Changes to a nanobody against ribosomal-protein-alanine N-acetyltransferase

The target was ribosomal-protein-alanine N-acetyltransferase from Legionellales: MNHDIPIVIRPMQSRDVPVVTQIAKMVMPYSWSESIFQDCLQGDYQAWVMQQGSLDIANAVLGFIVSLVQVGEGQILKVAIRQRVQGQGYGRQLVEHALTKMQQDINRIFLEVRISNSQALAFYQSLGFKAVGQRRDYYRTDDGREDAVIMEKVIEHQTN

The starting nanobody, numbered sequentially like the target, was: QVKLEESGGGLVQAGRSLRLSCAASEHELRFYTMGWFRQAPGKERESVAVISGSGDRTSYADSVKGRFTISRDNAKKTLYLQMNSLKPEDTAVYYCAARSFGFIGFRSWGQGTQVTVSS

Predicted complex (target, then binder):
Amino acid sequence: MNHDIPIVIRPMQSRDVPVVTQIAKMVMPYSWSESIFQDCLQGDYQAWVMQQGSLDIANAVLGFIVSLVQVGEGQILKVAIRQRVQGQGYGRQLVEHALTKMQQDINRIFLEVRISNSQALAFYQSLGFKAVGQRRDYYRTDDGREDAVIMEKVIEHQTN
Amino acid sequence: QVKLEESGGGLVQAGRSLRLSCAASEHELRFYTMGWFRQAPGKERESVAVISGSGDRTSYADSVKGRFTISRDNAKKTLYLQMNSLKPEDTAVYYCAARSFGFIGFRSWGQGTQVTVSS
Repeated sequence: MNHDIPIVIRPMQSRDVPVVTQIAKMVMPYSWSESIFQDCLQGDYQAWVMQQGSLDIANAVLGFIVSLVQVGEGQILKVAIRQRVQGQGYGRQLVEHALTKMQQDINRIFLEVRISNSQALAFYQSLGFKAVGQRRDYYRTDDGREDAVIMEKVIEHQTN
Repeated sequence: QVKLEESGGGLVQAGRSLRLSCAASEHELRFYTMGWFRQAPGKERESVAVISGSGDRTSYADSVKGRFTISRDNAKKTLYLQMNSLKPEDTAVYYCAARSFGFIGFRSWGQGTQVTVSS
């Protein structure tokens, strides 16, 4: 008998911000504050949570993604998955969801990755992103700074 | 941190033109969305025009469409605002702003330049 509890991706709401902030703090350095996540619930931002089962169950949130569309250009700003459930394709599902929802009149989507993060670089390459630039000494490290790689995915629109 | 410095503001008669410039301190300016914002006395700061990192996409406030043109020269690290057919209601402090790719919101701002349009 299979007990698979469905995974749901839904819009992030203000009530999710505390748990989203906690997830970010646990899995990434120099994470955003609650007030920054609140700002991403409006304007040109789209913020999504991934959860297991009904949203009425506390702490069901597994991860989140924040994206932006501005002046015809898309960006993936943050994506995180709880450490316990990493390596199961959930990050890919979140990113693919965000890419699908960044419809409209966009031609390109950008993101930034630490140059040392070979896993993330390979992951985004598998989604059709490619390196197009580099920002010197952009990210903090324990003993200095490291470069960011700027990656771009070109969006091909079908004429219908 | 991107340092931004506006120039080209001043007093101008209604119906005339003015061109604002903004010098930026960033070598890779193409990875910044840039914009012009303005704040009139007693009013909230508002977006005037926004331009993509490459310069191929633009957006304008309805009040300035057809009169104002935003442009950029990434090699010269400069943002421009051509303001034609100026009206008294265009009187404001104009700010150059930049949003780095990967960051929330416009976080780099110039000091502002005053534009005053007399009737």

All structures and binding effects here are model predictions, so experiments might show something different.

In the first step, binding was evaluated for glutamate in place of the binder's Phe103, in CDR3, which was predicted neither to help nor to hurt. The phenylalanine had rested against the target's Tyr138, whereas the glutamate found no lasting partner. The binder's Phe101 also lost its backbone hydrogen bonds to the target's Arg135 and Tyr138. The aromatic contact was apparently dispensable, and the running best stayed as it was.

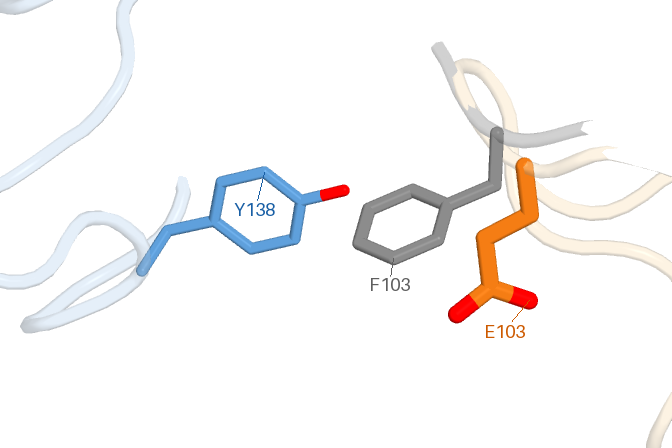
Glutamate (orange) in place of the binder's Phe103 (gray), with the target's Tyr138 (blue). Dashes in these pictures mark polar contacts in a single prediction; only those that persist from model to model count as bonds in the text.

Serine in place of Gly102, next door in CDR3, left predicted binding about where it was. The glycine backbone had hydrogen-bonded to the target's Gln75. Serine, which adds a small hydroxyl side chain, bonded instead to the target's Glu112 and Tyr139 and lay against Tyr138. The binder's Tyr32 and Arg99 gained hydrogen bonds while its Ser100 and Phe101 lost some. Gains and losses may have cancelled, and the change was not kept.

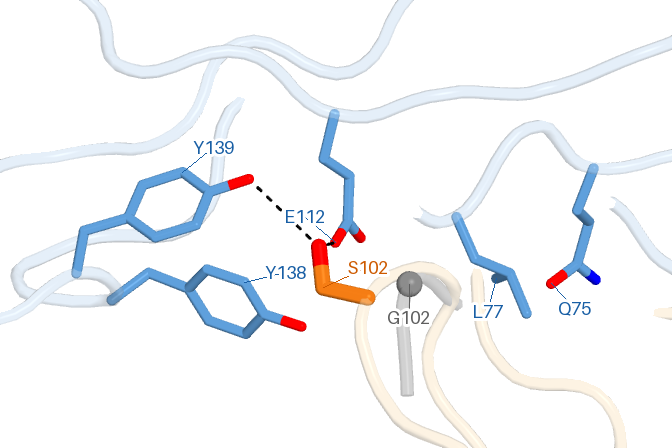
Serine in place of the binder's Gly102, with the target's Gln75, Glu112, Tyr138 and Tyr139.

As a result of proline in place of Arg99, also in CDR3, predicted affinity decreased. The arginine had hydrogen-bonded to the target's Gln70, but proline has no donor group and made no stable contact. The binder's Arg30, Phe31 and Ser100 lost hydrogen bonds too, despite new contacts from its Glu26, Glu28 and Tyr32. Proline's rigid ring may have unsettled the loop in addition to removing a polar contact.

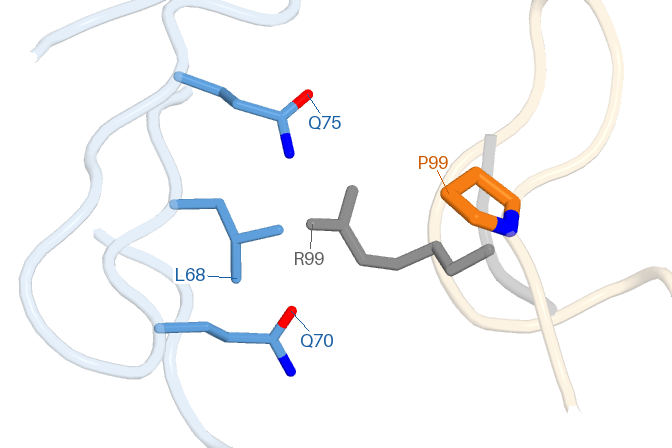
Proline in place of the binder's Arg99, with the target's Leu68, Gln70 and Gln75.

For arginine in place of the binder's Ser100, the affinity prediction was a decline from the running best. This CDR3 serine had hydrogen-bonded to the target's Arg135. The arginine formed a salt bridge with the target's Glu112, but also pressed against Tyr138 and Arg135, bringing two positive charges together. Backbone hydrogen bonds from the binder's Phe31 and Phe101 disappeared. Bulk, perhaps compounded by repulsion, seems to have outweighed the salt bridge.

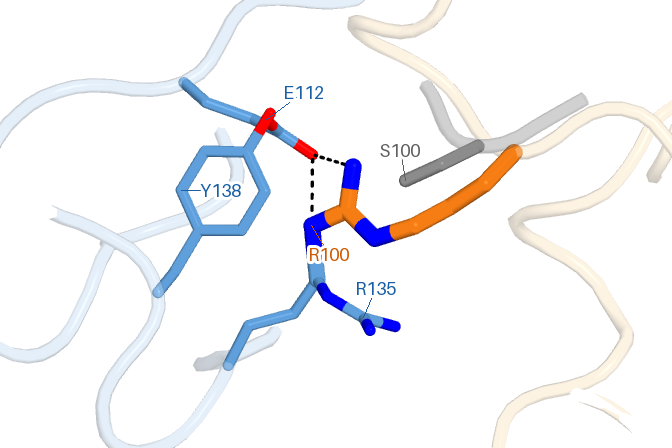
Arginine in place of the binder's Ser100, with the target's Glu112, Arg135 and Tyr138.

The outcome of leucine in place of Arg30, in CDR1, was a large loss in predicted engagement of the target. The arginine had hydrogen-bonded to the backbone of the target's Val132, which a leucine side chain cannot do. That bond may have helped position CDR1, but the variant could not be placed reliably on the target, so its contacts offered no explanation.

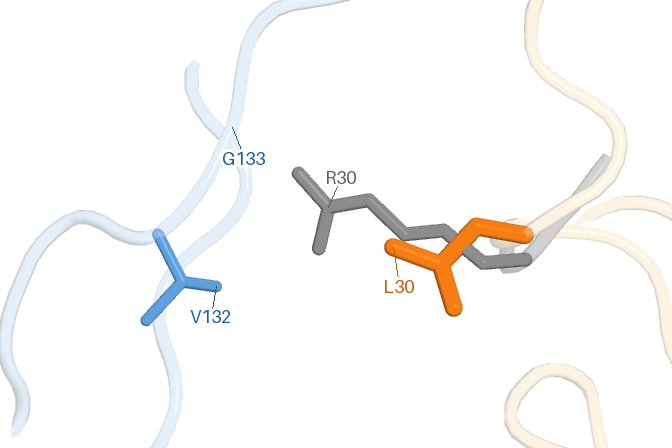
Leucine in place of the binder's Arg30, with the target's Val132 and Gly133.

The next step combined glutamate in place of Gly102, leucine in place of Phe103 and threonine in place of Ile104, all in CDR3. Of this variant and the running best, the better predicted binder was the running best, by far. Glu102 hydrogen-bonded to the target's Tyr138 instead of Gln75, and Leu103 made no lasting contact. Ile104 had nestled against the target's Trp32, Cys40 and Tyr45, and the smaller, more polar threonine no longer reached Cys40. A hydroxyl may have suited that hydrophobic patch poorly, but no single change could be blamed.

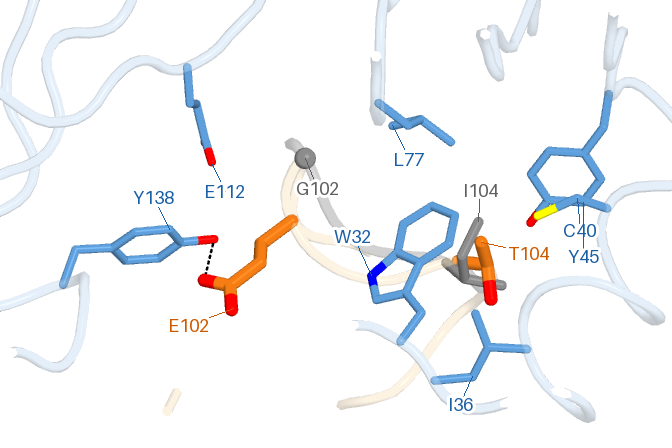
Threonine in place of the binder's Ile104 and glutamate in place of its Gly102, with the target's Trp32, Cys40, Tyr45 and Tyr138.

Binding was then evaluated for proline in place of Gly53 in CDR2, together with methionine in place of Arg99 and valine in place of Ile104, a combination predicted to hurt it greatly. The glycine had only grazed the target's Glu73. Proline restricts the backbone, methionine lacks the donors that arginine offered to the target's Gln70, and valine shortens a hydrophobic side chain. No trustworthy bound arrangement emerged, and the three effects could not be separated.

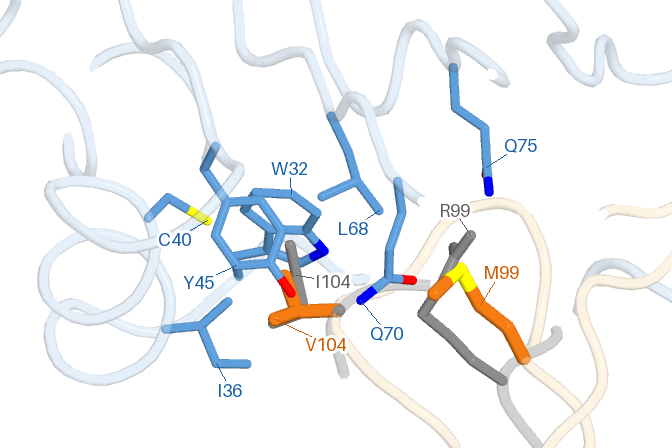
Valine in place of the binder's Ile104 and methionine in place of its Arg99, with the target's Trp32, Cys40, Tyr45 and Gln70.

Glutamine in place of Asp56, in CDR2, shifted predicted binding unfavorably. The aspartate had formed a salt bridge with the target's Arg108 while sitting near the similarly charged Glu73. Neutral glutamine removed both interactions and only brushed the target's Asn107 and Arg108, and the binder's Phe101 lost its backbone bond to Arg135. The attraction was probably worth more than the repulsion cost.

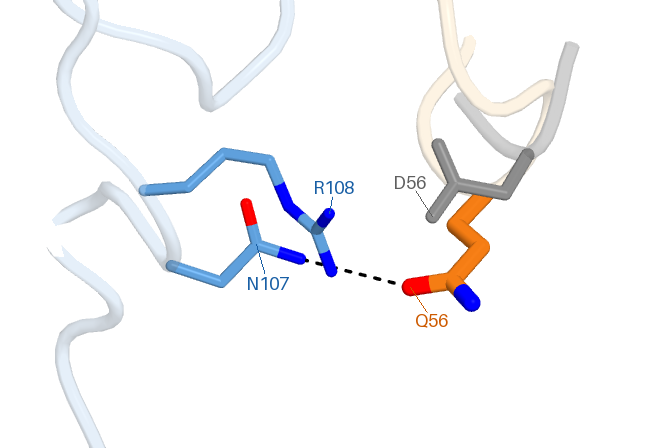
Glutamine in place of the binder's Asp56, with the target's Asn107 and Arg108.

As a result of tyrosine in place of the binder's Gly102, modelled affinity fell. The ring lay against the target's Tyr138 and Tyr139, and the backbone bonded to Tyr138 instead of Gln75. The binder's Ser100 and Phe101 lost hydrogen bonds, but they had done so with serine here too, without a net penalty. The difference may have been that a large ring fitted less well and did not supply serine's bonds to the target's Glu112.

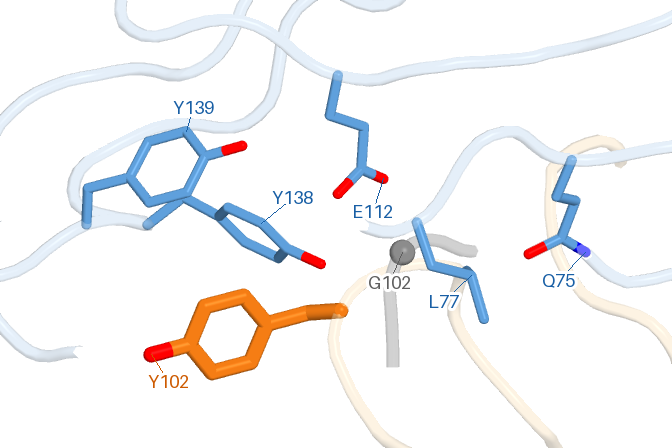
Tyrosine in place of the binder's Gly102, with the target's Gln75, Glu112, Tyr138 and Tyr139.

For aspartate in place of Glu28, in CDR1, the affinity prediction was an improvement over the running best. The glutamate had made only marginal contact with the target's Gln134, and the aspartate, one carbon shorter with the same charge, had no steady partner. The contacts did not explain the gain. Asp28 was carried forward.

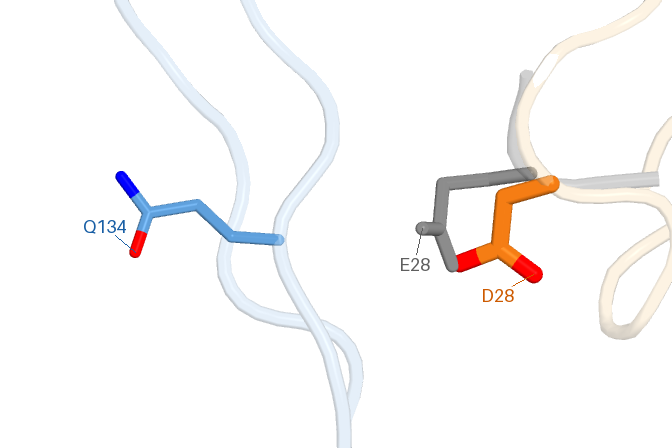
Aspartate in place of the binder's Glu28, with the target's Gln134.

The outcome of tryptophan in place of the binder's Ser100 was a large loss in predicted engagement. The indole gave up serine's hydrogen bond to the target's Arg135, bonded to Glu112 and leaned on Glu112, Arg135 and Ile150. The binder's Phe31 and Phe101 gained packing, but Phe101 lost its backbone bonds to Arg135 and Tyr138, and Ile104 parted from the target's Cys40. Since an uncharged residue also fared badly here, size looked like the common problem.

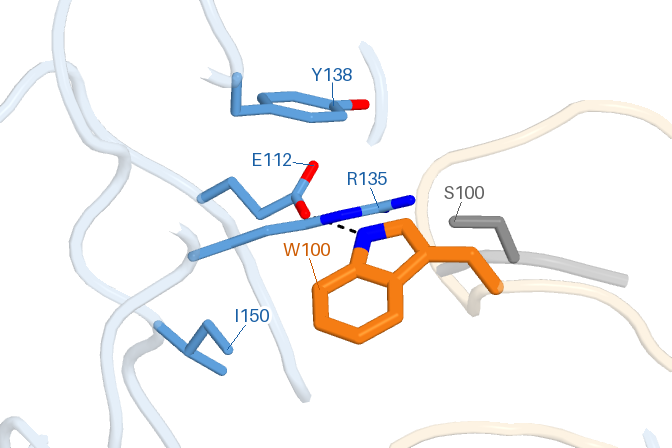
Tryptophan in place of the binder's Ser100, with the target's Glu112, Arg135, Tyr138 and Ile150.

Next came arginine in place of Thr33 in CDR1, with serine in place of Gly102 and glutamate in place of Phe103. Of this variant and the running best, the better predicted binder was the variant, and all three changes were kept. Threonine had hardly reached the target's Gln70, Val71 and Gln75. The longer, positive arginine hydrogen-bonded to both glutamines, lay along Gln70 and Val71, and formed a salt bridge with Glu73. Ser102 bonded to the target's Glu112 and Tyr138, while Glu103 made only glancing contacts. The binder's Ser100 switched its hydrogen bond from the target's Arg135 to Tyr138. Both CDR3 changes had been neutral alone, which made Arg33 a plausible contributor, but it was not tested by itself.

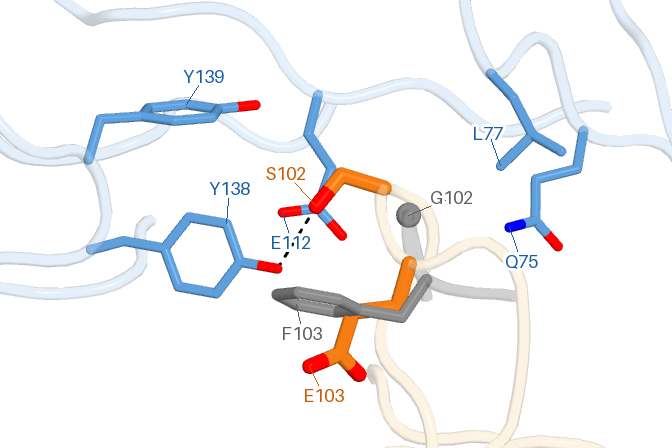
Serine in place of the binder's Gly102 and glutamate in place of its Phe103, with the target's Gln75, Leu77, Glu112 and Tyr138.

Binding was evaluated for glycine back in place of the binder's Ser102, which was predicted to hurt it. Glycine kept the backbone bond to the target's Glu112 but lost the packing there and the hydrogen bond to Tyr138. The neighboring Ser100 and Phe101 also lost packing, on the target's Tyr138 and Ile150 respectively. This reversal isolated the serine: though neutral in the starting design, it contributed in the new setting, perhaps by steadying the loop, and it stayed.

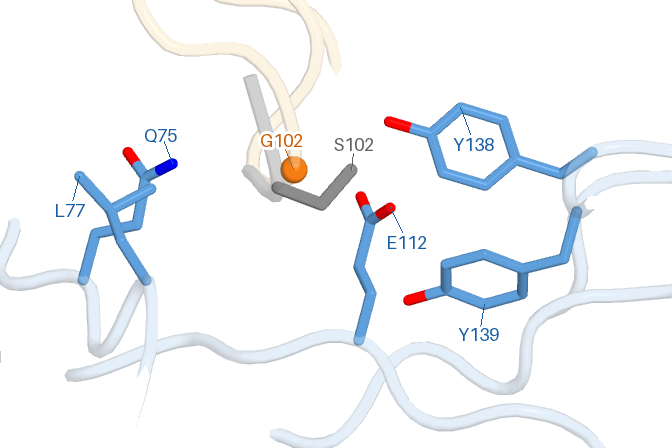
Glycine in place of the binder's Ser102, with the target's Gln75, Glu112, Tyr138 and Tyr139.

Tyrosine in place of Ser100, when introduced into the running best, shifted predicted binding unfavorably. It exchanged serine's hydrogen bond to the target's Tyr138 for one to Glu112, and packed against Glu112, Arg135 and Tyr138. The binder's Phe31 lost its backbone bond to Arg135, and its Tyr32 lost packing on that residue. Like arginine and tryptophan, tyrosine touched more of the target yet apparently crowded out its neighbors' interactions.

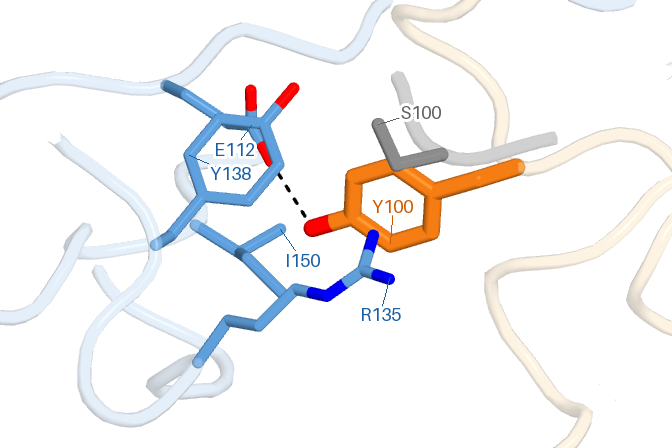
Tyrosine in place of the binder's Ser100, with the target's Glu112, Arg135, Tyr138 and Ile150.

As a result of valine in place of the binder's Ile104, predicted affinity increased, and the change was carried forward. Valine retained isoleucine's packing against the target's Trp32, Ile36, Cys40 and Tyr45, though not its backbone bond to Tyr45, and the binder's Ser102 gained packing on the target's Tyr138. A smaller side chain that was still nonpolar may have let the loop settle more comfortably. Valine had earlier been part of a poorly performing triple change, a reminder that a combination says little about each member.

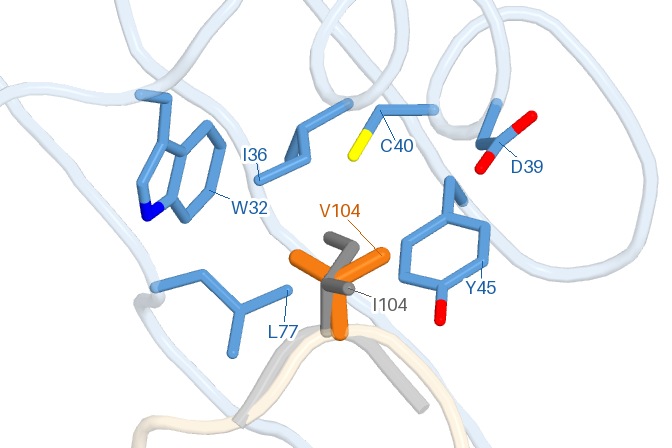
Valine in place of the binder's Ile104, with the target's Trp32, Ile36, Cys40 and Tyr45.

For tyrosine in place of the binder's Gly53, the affinity prediction was a steep decline from the running best. Where glycine had scarcely met the target's Glu73, tyrosine hydrogen-bonded to Glu73 and Gln75 and rested on Glu73 and Phe110. However, the binder's Arg33 lost packing on the target's Val71, and its Phe101 and Ser102 each lost a contact with Glu112. Glycine may have supplied room or backbone freedom that both tyrosine and the earlier proline took away.

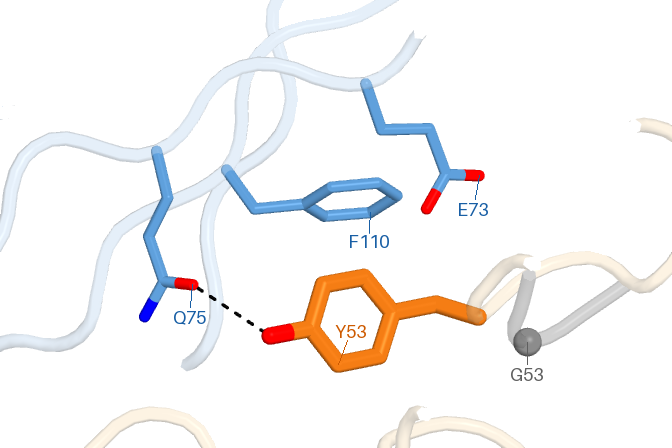
Tyrosine in place of the binder's Gly53, with the target's Glu73, Gln75 and Phe110.

The outcome of proline in place of Phe31, methionine in place of Arg33 and serine in place of Gly105, made together in the binder, was a large loss in predicted engagement. Phe31 had covered the target's Val132, Gly133 and Ile150 and bonded through its backbone to Arg135. Arg33 had engaged the target's Gln70, Glu73 and Gln75, and the Gly105 backbone had bonded to Tyr45. The changes removed an aromatic ring, a positive charge and a flexible backbone position at once. No convincing complex was predicted, so their shares of the loss remained unknown.

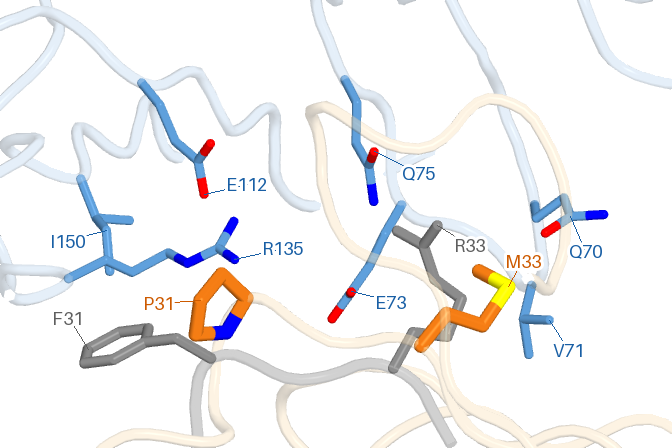
Methionine in place of the binder's Arg33 and proline in place of its Phe31, with the target's Gln70, Glu73, Gln75, Arg135 and Ile150.

The best design overall carried Asp28, Arg33, Ser102, Glu103 and Val104. It was predicted to bind far better than the starting nanobody, and its interface was modelled with confidence.

Its sequence was: QVKLEESGGGLVQAGRSLRLSCAASEHDLRFYRMGWFRQAPGKERESVAVISGSGDRTSYADSVKGRFTISRDNAKKTLYLQMNSLKPEDTAVYYCAARSFSEVGFRSWGQGTQVTVSS

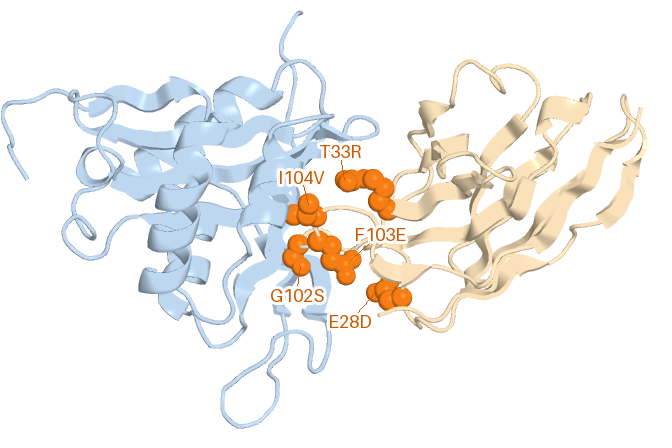
The whole final complex, with the target in pale blue, the binder in pale orange and the side chains that differ from the start as orange spheres.

Against this target, the predictions favored a small nonpolar side chain at binder position 104, facing the target's Trp32, Ile36, Cys40 and Tyr45. They favored serines at binder positions 100 and 102, bonded to the target's Tyr138 and, for Ser102, to Glu112. The preferred design also had Arg33 reaching the target's Gln70, Glu73 and Gln75, Arg99 bonded to its Tyr45 and Gln70, and a negative charge at position 56 opposite its Arg108. The binder's Phe31 and Phe101 supplied aromatic packing around the target's Val132, Phe110 and Ile150, though neither was changed on its own.

The predictions also favored Asp28 and keeping Arg30, although neither was among the final design's main contacts, and they tolerated the loss of the ring at position 103. They disfavored large side chains at binder positions 53, 100 and 102, proline at 99, and neutral glutamine at 56. Bulky residues repeatedly made new contacts yet lowered predicted binding, so the favored changes were those that fitted alongside their neighbors.